Client: The target is a phosphoribosyltransferase domain-containing protein from a Dehalococcoidia bacterium, and the binder is a 64-residue minibinder.

Target sequence: MVATLLLTQEEIQRGVRVLAKQIAQEFPEGPIPIVCVDTAACCFSGDLLSLLESEYGRHCSITHINPKAKEPFPGKLLDGFNLVVDTLFDTGRTFKLLEAIPGLRVTLCIKDEIDRHYWRFPDWWAYLVPNVYIHGYGLDDSDGLSRDLEDILTNEPLAAGSRALSRLEAKVPI

Starting design: PLTLRFGGERYEFDSEADYIAAIALLLRLVKSENGQAPDEDPEEVLEELEEFLERHARVAPRRR

Predicted complex (target, then binder):
């Protein structure tokens, strides 16, 4: 099985650093209650927390949730203003299940998908990735074996020139 | 509410169809800026997105 590299550890961390800066500047003053979506977002959530606290002096907490559990999240989250963190925005189904949680949303990646419902598109995101199954950086592959990888990869074939695309270097003043 | 962040502003939509169209335009812009849409000029896609947002969305009040 041949894995194709989509985002290196360095690219992931560059994206995470840009997102942490944006969140630090724009998230309401005071503590940042992070809601970590499933085990897949643990790496991303941890890296964001570390940067928000060490680089920006923002006090953070993490509540881990499982959106597919019988009780997807504790009711106390309804009383706060949260930062919901997921690694990948695919169909928007996860954020739809969590739509009652007050706050803002961030993902590292958005999957390129024309025919999807964009329910609650994230407030911040870093990379547009091809519409293939991705794994690494906390995301499991189909065999559950690659969560601990520092890179993001796919085992699916990619069209020539297909790659992760960055919003981080966009020259939009407007 | 249906919101989309672009250009340092947050845009609110009353229509789900408009929201989805705005996101599709944003993704087209990202592709054109990154050379993944050789038939599309990024400046023209940006103008199309900006015009769409002006007509179909409103700017949300800024957060503190």
């Amino acid at each position: 099985m041949v894995a194709t590299l989509l985002l290196t550890q360095e690219e992931i961390q560059r994206g995470v650093r840009v997102l942490a800066k944006q969140i630090a500047q724009e998230f309401p003053e005071g503590p940042i209650p992070i809601v970590c979506v499933d085990t897949a977002a643990c790496c991303f959530s941890g890296d964001l927390l570390s940067l928000l606290e060490s680089e920006y002096g923002r006090h953070c907490s993490i509540t881990h949730i499982n959106p597919k559990a019988k009780e997807p999240f504790p009711g106390k989250l309804l009383d706060g203003f949260n930062l919901v963190v997921d690694t990948l925005f695919d169909t928007g189904r996860t954020f739809k299940l969590l739509e009652a949680i007050p706050g803002l949303r961030v993902t590292l990646c958005i999957k390129d998908e024309i025919d999807r419902h964009y329910w609650r598109f994230p407030d911040w995101w870093a990379y547009l990735v091809p519409n293939v199954y991705i794994h690494g950086y906390g995301l499991d592959d189909s065999d559950g074996l690659s969560r601990d990888l520092e890179d993001i990869l796919t085992n699916e074939p990619l069209a020539a020139g297909s790659r992760a695309l960055s919003r981080l270097e966009a020259k939009v003043p407007i | 509410p249906l919101t989309l962040r672009f250009g340092g502003e947050r845009y609110e939509f009353d229509s789900e169809a408009d929201y989805i169209a705005a996101i599709a335009l944003l993704l087209r812009l990202v592709k054109s800026e990154n050379g993944q849409a050789p038939d599309e000029d990024p400046e023209e896609v940006l103008e199309e997105l900006e015009e769409f947002l002006e007509r179909h969305a409103r700017v949300a009040p800024r957060r503190r």

How does the binder sit?

Consultant: Every structure and binding effect I describe is computed, not measured. The binder's first helix lays I23, L26, L27 and V30 across a hydrophobic patch that includes target F121, W125 and L128. Binder R5, on the first strand, forms a salt bridge with target E26, and binder K31 forms another with target D112. We compare each design with the best so far, called the reference.

Client: What happens with R5->H, E16->K and I23->A?

Consultant: This is a far poorer predicted binder, with no reliable placement on the target. In the reference, R5 pairs with target E26 and I23 covers target Y118 and F121, while E16 has no steady partner. Losing both a charge and hydrophobic bulk could explain it, but the replacements can't be separated.

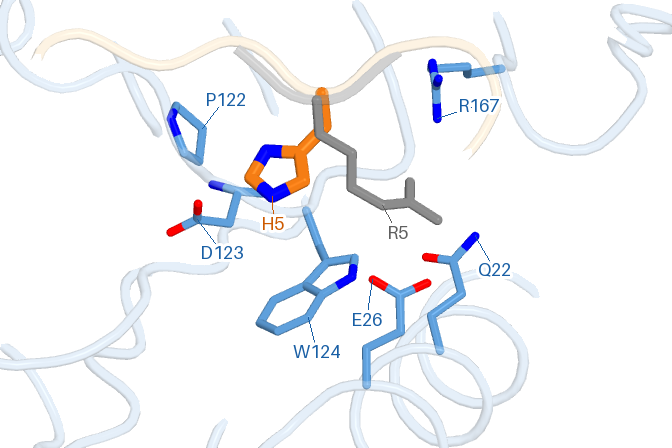
R5->H, laid onto the reference pose near target E26, D123 and W124, with the old side chain gray, the new one orange and target residues blue. The close-ups each come from a single predicted structure, whose polar contacts are dashed; the text goes by what most predictions agree on, which may be fewer bonds.

Client: And F6->V, V30->L and R63->H?

Consultant: They are predicted to impair binding severely. V6 still meets target V172, L30 extends beyond target W125 and L128 to L165 and R167, and H63 finds target F81. Binder N34 loses its hydrogen bond to the backbone of target S166, but the contacts don't account for so large a drop.

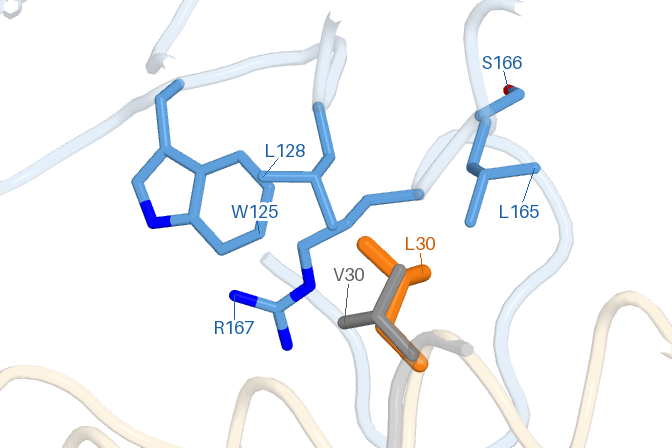
V30->L among target W125, L128, L165 and R167.

Client: What about L4->K alone?

Consultant: It underperforms badly in silico. L4 rests against target F121, whereas K4 forms salt bridges with target D112 and E113 in a different pose. The new charge pairs apparently don't make up for leaving the original arrangement.

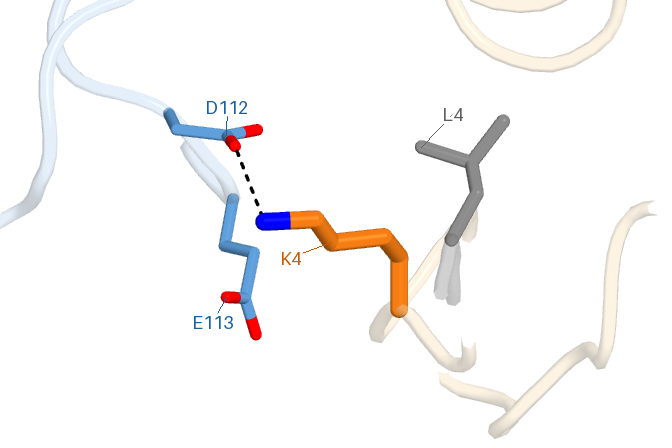
L4->K near target D112 and E113, with the old binder laid onto the new pose.

Client: How does Q36->N fare?

Consultant: Predicted binding is essentially unchanged, so the reference stays. The shorter amide keeps contact with target L165 but loses the hydrogen bond to the backbone of target G161, which suggests that bond contributes little.

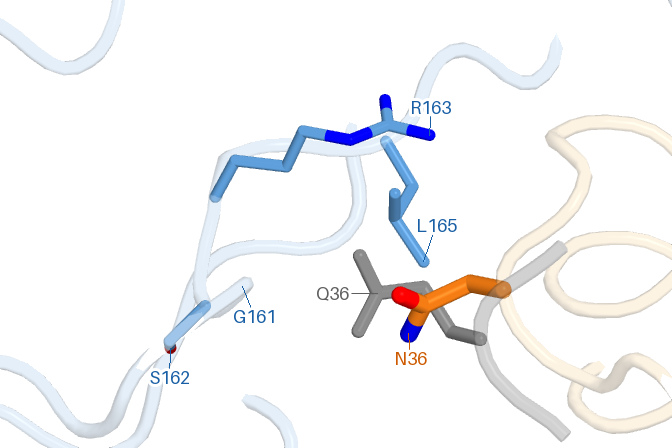
Q36->N beside target G161 and L165.

Client: And R63->L?

Consultant: That is a better predicted binder and becomes the reference. R63, in the binder's tail, has no steady partner, while leucine settles against target P28 and L104, plausibly anchoring the tail on a nonpolar spot. Elsewhere, binder I20 gains contact with target W119, K31 a salt bridge with target E113, and R5 a hydrogen bond to the backbone of target I174.

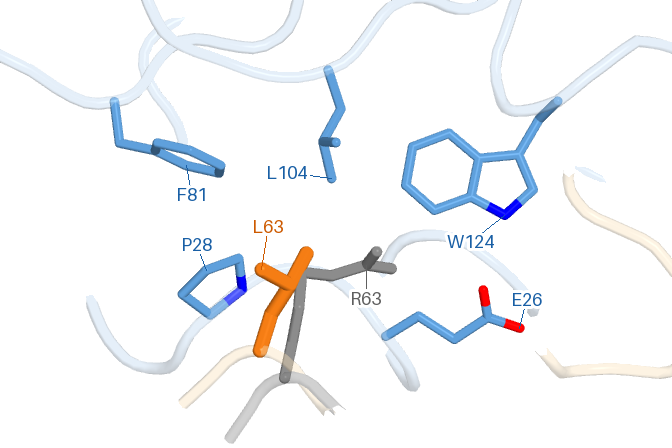
R63->L near target P28, F81 and L104.

Client: With L63 in place, what do T3->Y, R5->I and L63->R do?

Consultant: The design falls far below the reference in silico. Y3 gains hydrogen bonds to target R120 and D123, but I5 can neither pair with target E26 nor keep the bond to target I174. R63 trades target P28 and L104 for F81. Undoing the leucine probably hurts, though its share is unknown.

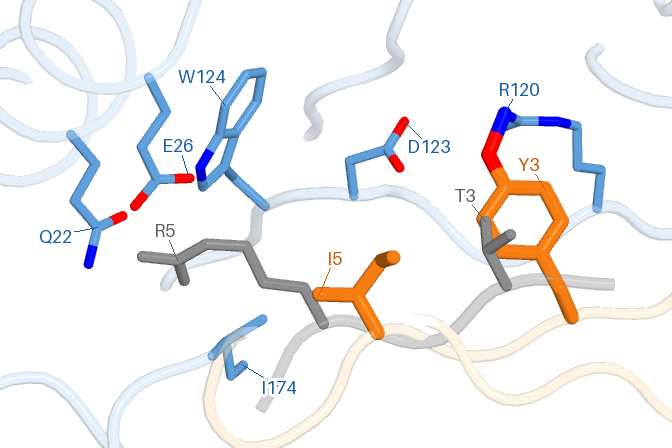
R5->I and T3->Y near target E26, R120, D123 and W124.

Client: What does N34->I do?

Consultant: It is predicted to impair binding. N34, late in the first helix, hydrogen-bonds to target R163 through its backbone and also bonds to the backbone of target S166. Isoleucine touches target L165 and E169 but keeps neither bond, so added nonpolar contact seems a poor exchange here.

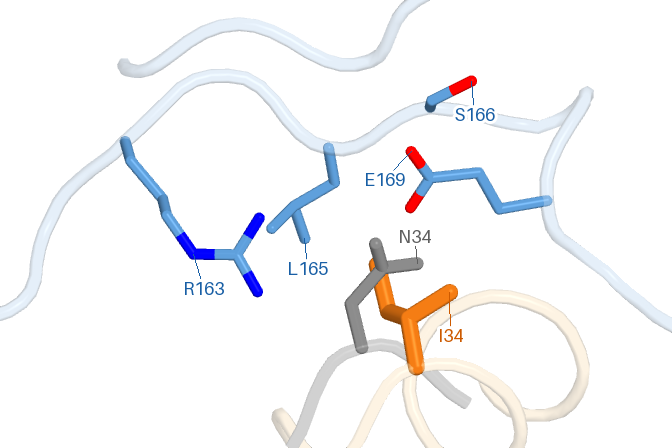
N34->I beside target R163, L165, S166 and E169.

Client: And I20->L, V30->Y and L63->F?

Consultant: Together they make a poorer predicted binder. Y30 adds a hydrogen bond to target W125 and spreads onto L128 and S166, while F63 adds target F81 to the leucine's partners. However, L20 loses target W119, and binder G7 loses a backbone hydrogen bond with target P173. Those losses may outweigh the broader aromatic contacts.

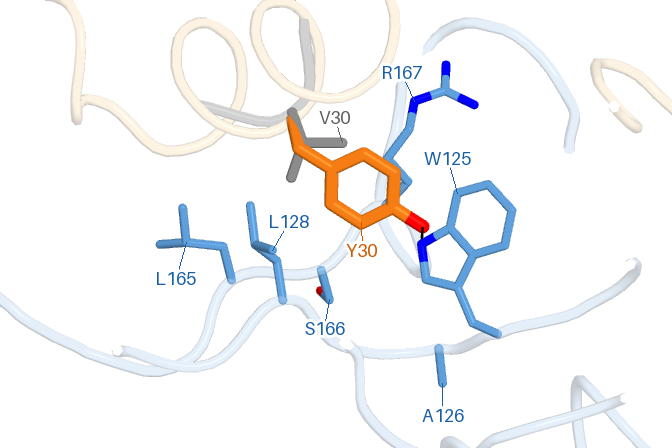
V30->Y among target W125, L128, L165 and R167.

Client: What about L46->I?

Consultant: It is predicted to impair binding greatly, and no convincing pose emerges. L46, on the second helix, touches target V172. Isoleucine branches closer to the backbone and suits helices less well, so it might disturb the binder's own packing; that contact alone doesn't explain the result.

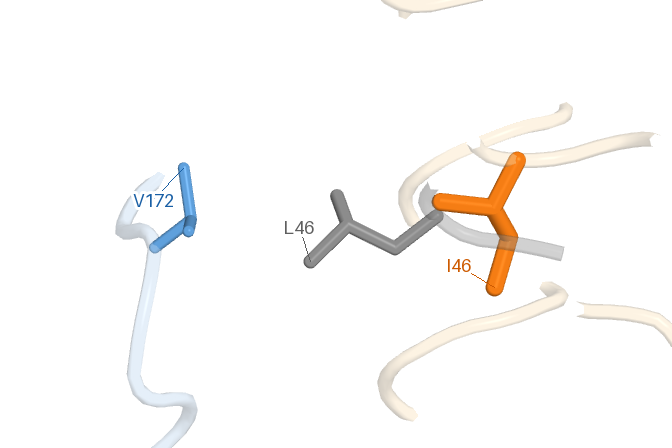
L46->I, laid onto the reference pose beside target V172.

Client: How about L27->E, E33->K and R64->Y?

Consultant: This design strongly underperforms in silico and finds no dependable position. L27 lies against target F121, W125 and L128, where a carboxylate would be costly to bury. K33 reverses the charge that pairs with target R167. Either could be responsible, while R64 only grazes target P28 and E29 in the reference.

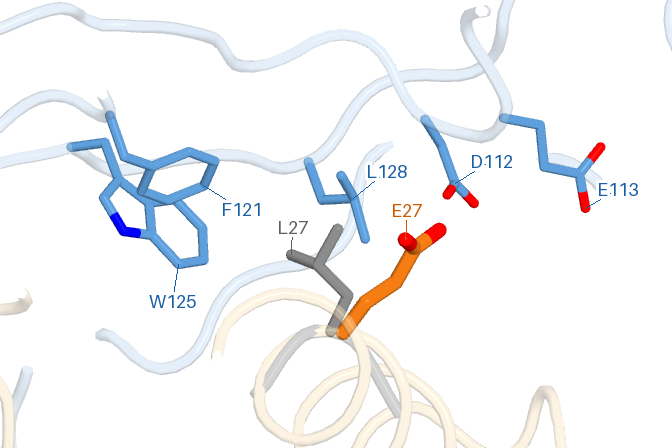
L27->E, laid onto the reference pose near target F121, W125 and L128.

Client: And E16->R, L27->F and E33->D?

Consultant: The result is a much poorer predicted binder. The pose shifts, and F27 merely brushes target W119 instead of occupying the leucine's patch. The shorter D33 loses the salt bridge to target R167, and R16 has no steady partner. Hydrophobicity alone may not suffice at 27, although the other replacements cloud that inference.

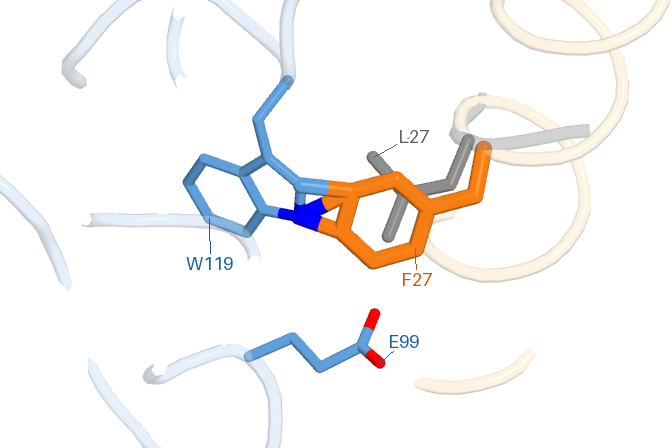
L27->F near target E99 and W119, with the old binder laid onto the new pose.

Client: What comes of L26->W?

Consultant: Predicted binding is far poorer, and the complex becomes uncertain. Binder L26 sits against target W125, and the much larger indole probably has no room there.

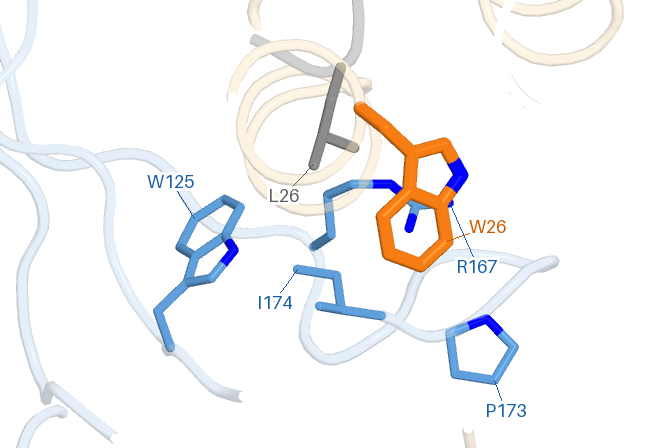
L26->W, laid onto the reference pose near target W125, R167 and I174.

Client: What about R5->I, K31->A and N34->S?

Consultant: They are predicted to impair binding markedly. I5 touches target D123 and W124 but loses the E26 salt bridge. A31 gives up the bridges to target D112 and E113, along with the L128 contact. S34 keeps the backbone bond to target R163 but loses the bond to S166. With several polar links gone together, none can be singled out.

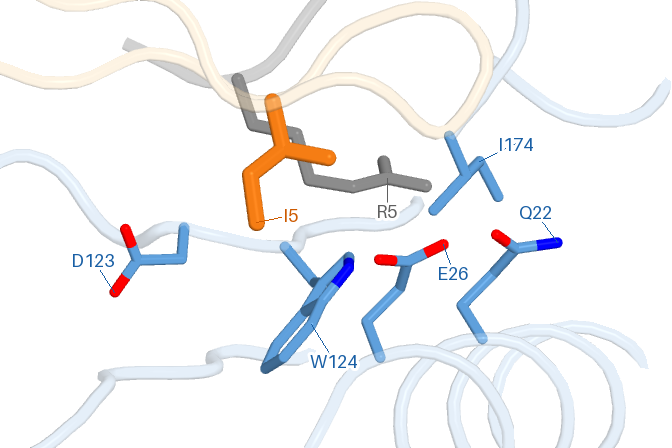
R5->I near target E26, D123 and W124.

Client: And K31->R by itself?

Consultant: It heavily underperforms in silico. Arginine keeps the salt bridge to target D112, but loses lysine's bridge to E113 and its contacts with L128 and L165, and the pose shifts. The site seems to need lysine's slimmer shape as well as its charge.

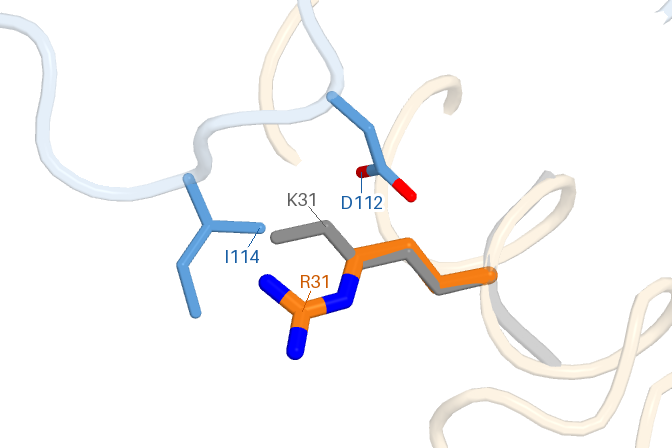
K31->R near target D112 and I114, with the old binder laid onto the new pose.

Client: What do L29->A, E33->Q and Q36->A give?

Consultant: They are predicted to improve binding, and all are carried into the new reference. Q33 trades the salt bridge with target R167 for contact with target A170 and I174 and a hydrogen bond to the backbone of V172. Position 29 remains marginal, and A36 keeps target L165 while losing the G161 bond. Binder R64 also engages target A24 and E26. A neutral amide may suit this largely nonpolar stretch of the target, but no design isolates it.

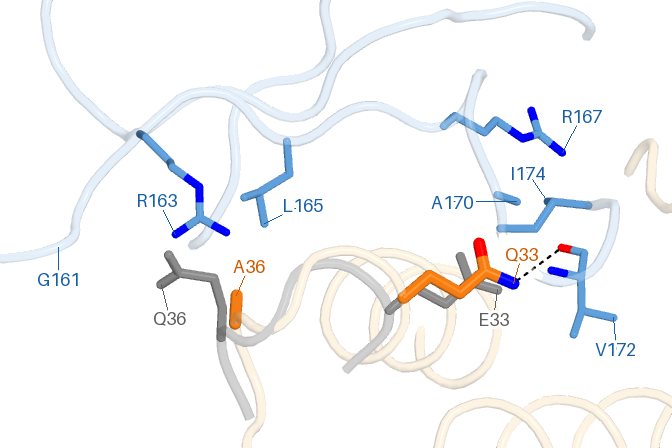
E33->Q and Q36->A near target L165, R167, A170, V172 and I174.

Client: From there, how do N34->W, L63->N and R64->Y fare?

Consultant: They yield a far poorer predicted binder. W34 retains the bonds to target R163 and S166 and adds contacts, so the tail is the likelier problem. Polar N63 loses target L104 and hardly reaches P28. Y64 moves to target F81 and L104, abandoning arginine's salt bridge with target E29 and its bond to the backbone of A24.

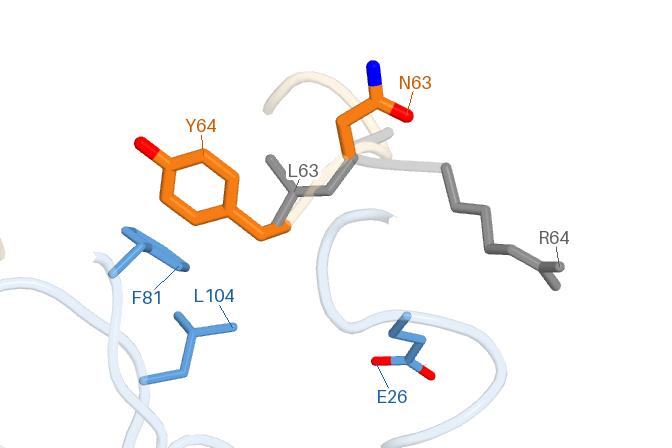
R64->Y and L63->N near target E26, F81 and L104, with the old binder laid onto the new pose.

Client: And L2->I, R5->L and Y19->E?

Consultant: In silico, this design underperforms by a wide margin. The pose shifts, I2 loses target R120, and L5 keeps target D123 and W124 without the E26 salt bridge. E19 loses tyrosine's contact with target R120 and its hydrogen bond to the backbone of F121. Any of these losses could contribute.

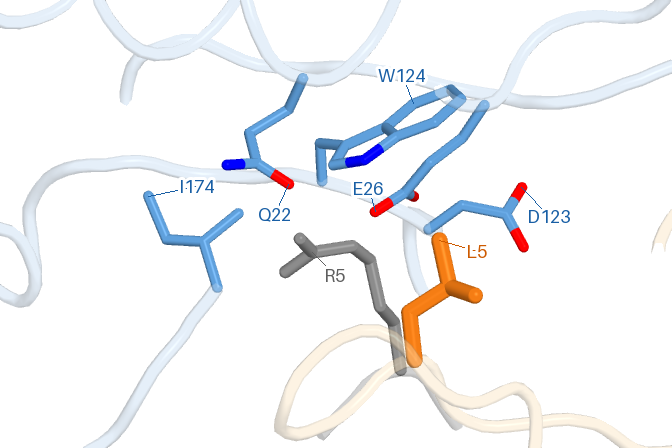
R5->L near target E26, D123 and W124.

Client: Which design is best overall?

Consultant: The one combining L29->A, E33->Q, Q36->A and R63->L. It is a far better predicted binder than the start, and its interface is modelled with confidence.

Final design: PLTLRFGGERYEFDSEADYIAAIALLLRAVKSQNGAAPDEDPEEVLEELEEFLERHARVAPRLR

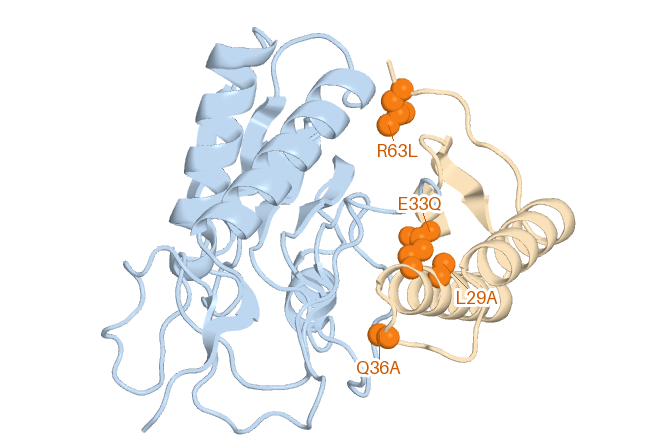
The final complex, with the target pale blue, the binder pale orange and side chains that differ from the start as orange spheres.

Client: So what does this target want from a binder?

Consultant: The predictions favor aliphatic side chains at binder 23, 26 and 27 over target F121, W125 and L128, with leucine at 46 against target V172 and at 63 against target P28 and L104. Around these, they favor lysine at 31 for target D112 and a residue at 34 that preserves the hydrogen bonds to target R163 and S166, as asparagine does.

The evidence is less direct for I20 against target W119, Y19 and Q33 bonding to the target backbone, and R5 and R64 pairing with target E26 and E29, since these only change alongside other replacements. Position 36 appears tolerant.

The predictions argue against lysine at 4, tryptophan at 26, arginine at 31, isoleucine at 34 or 46, and probably a charge at 27. Extra contacts or conservative replacements are not enough when they disturb the fit or cost the existing polar links.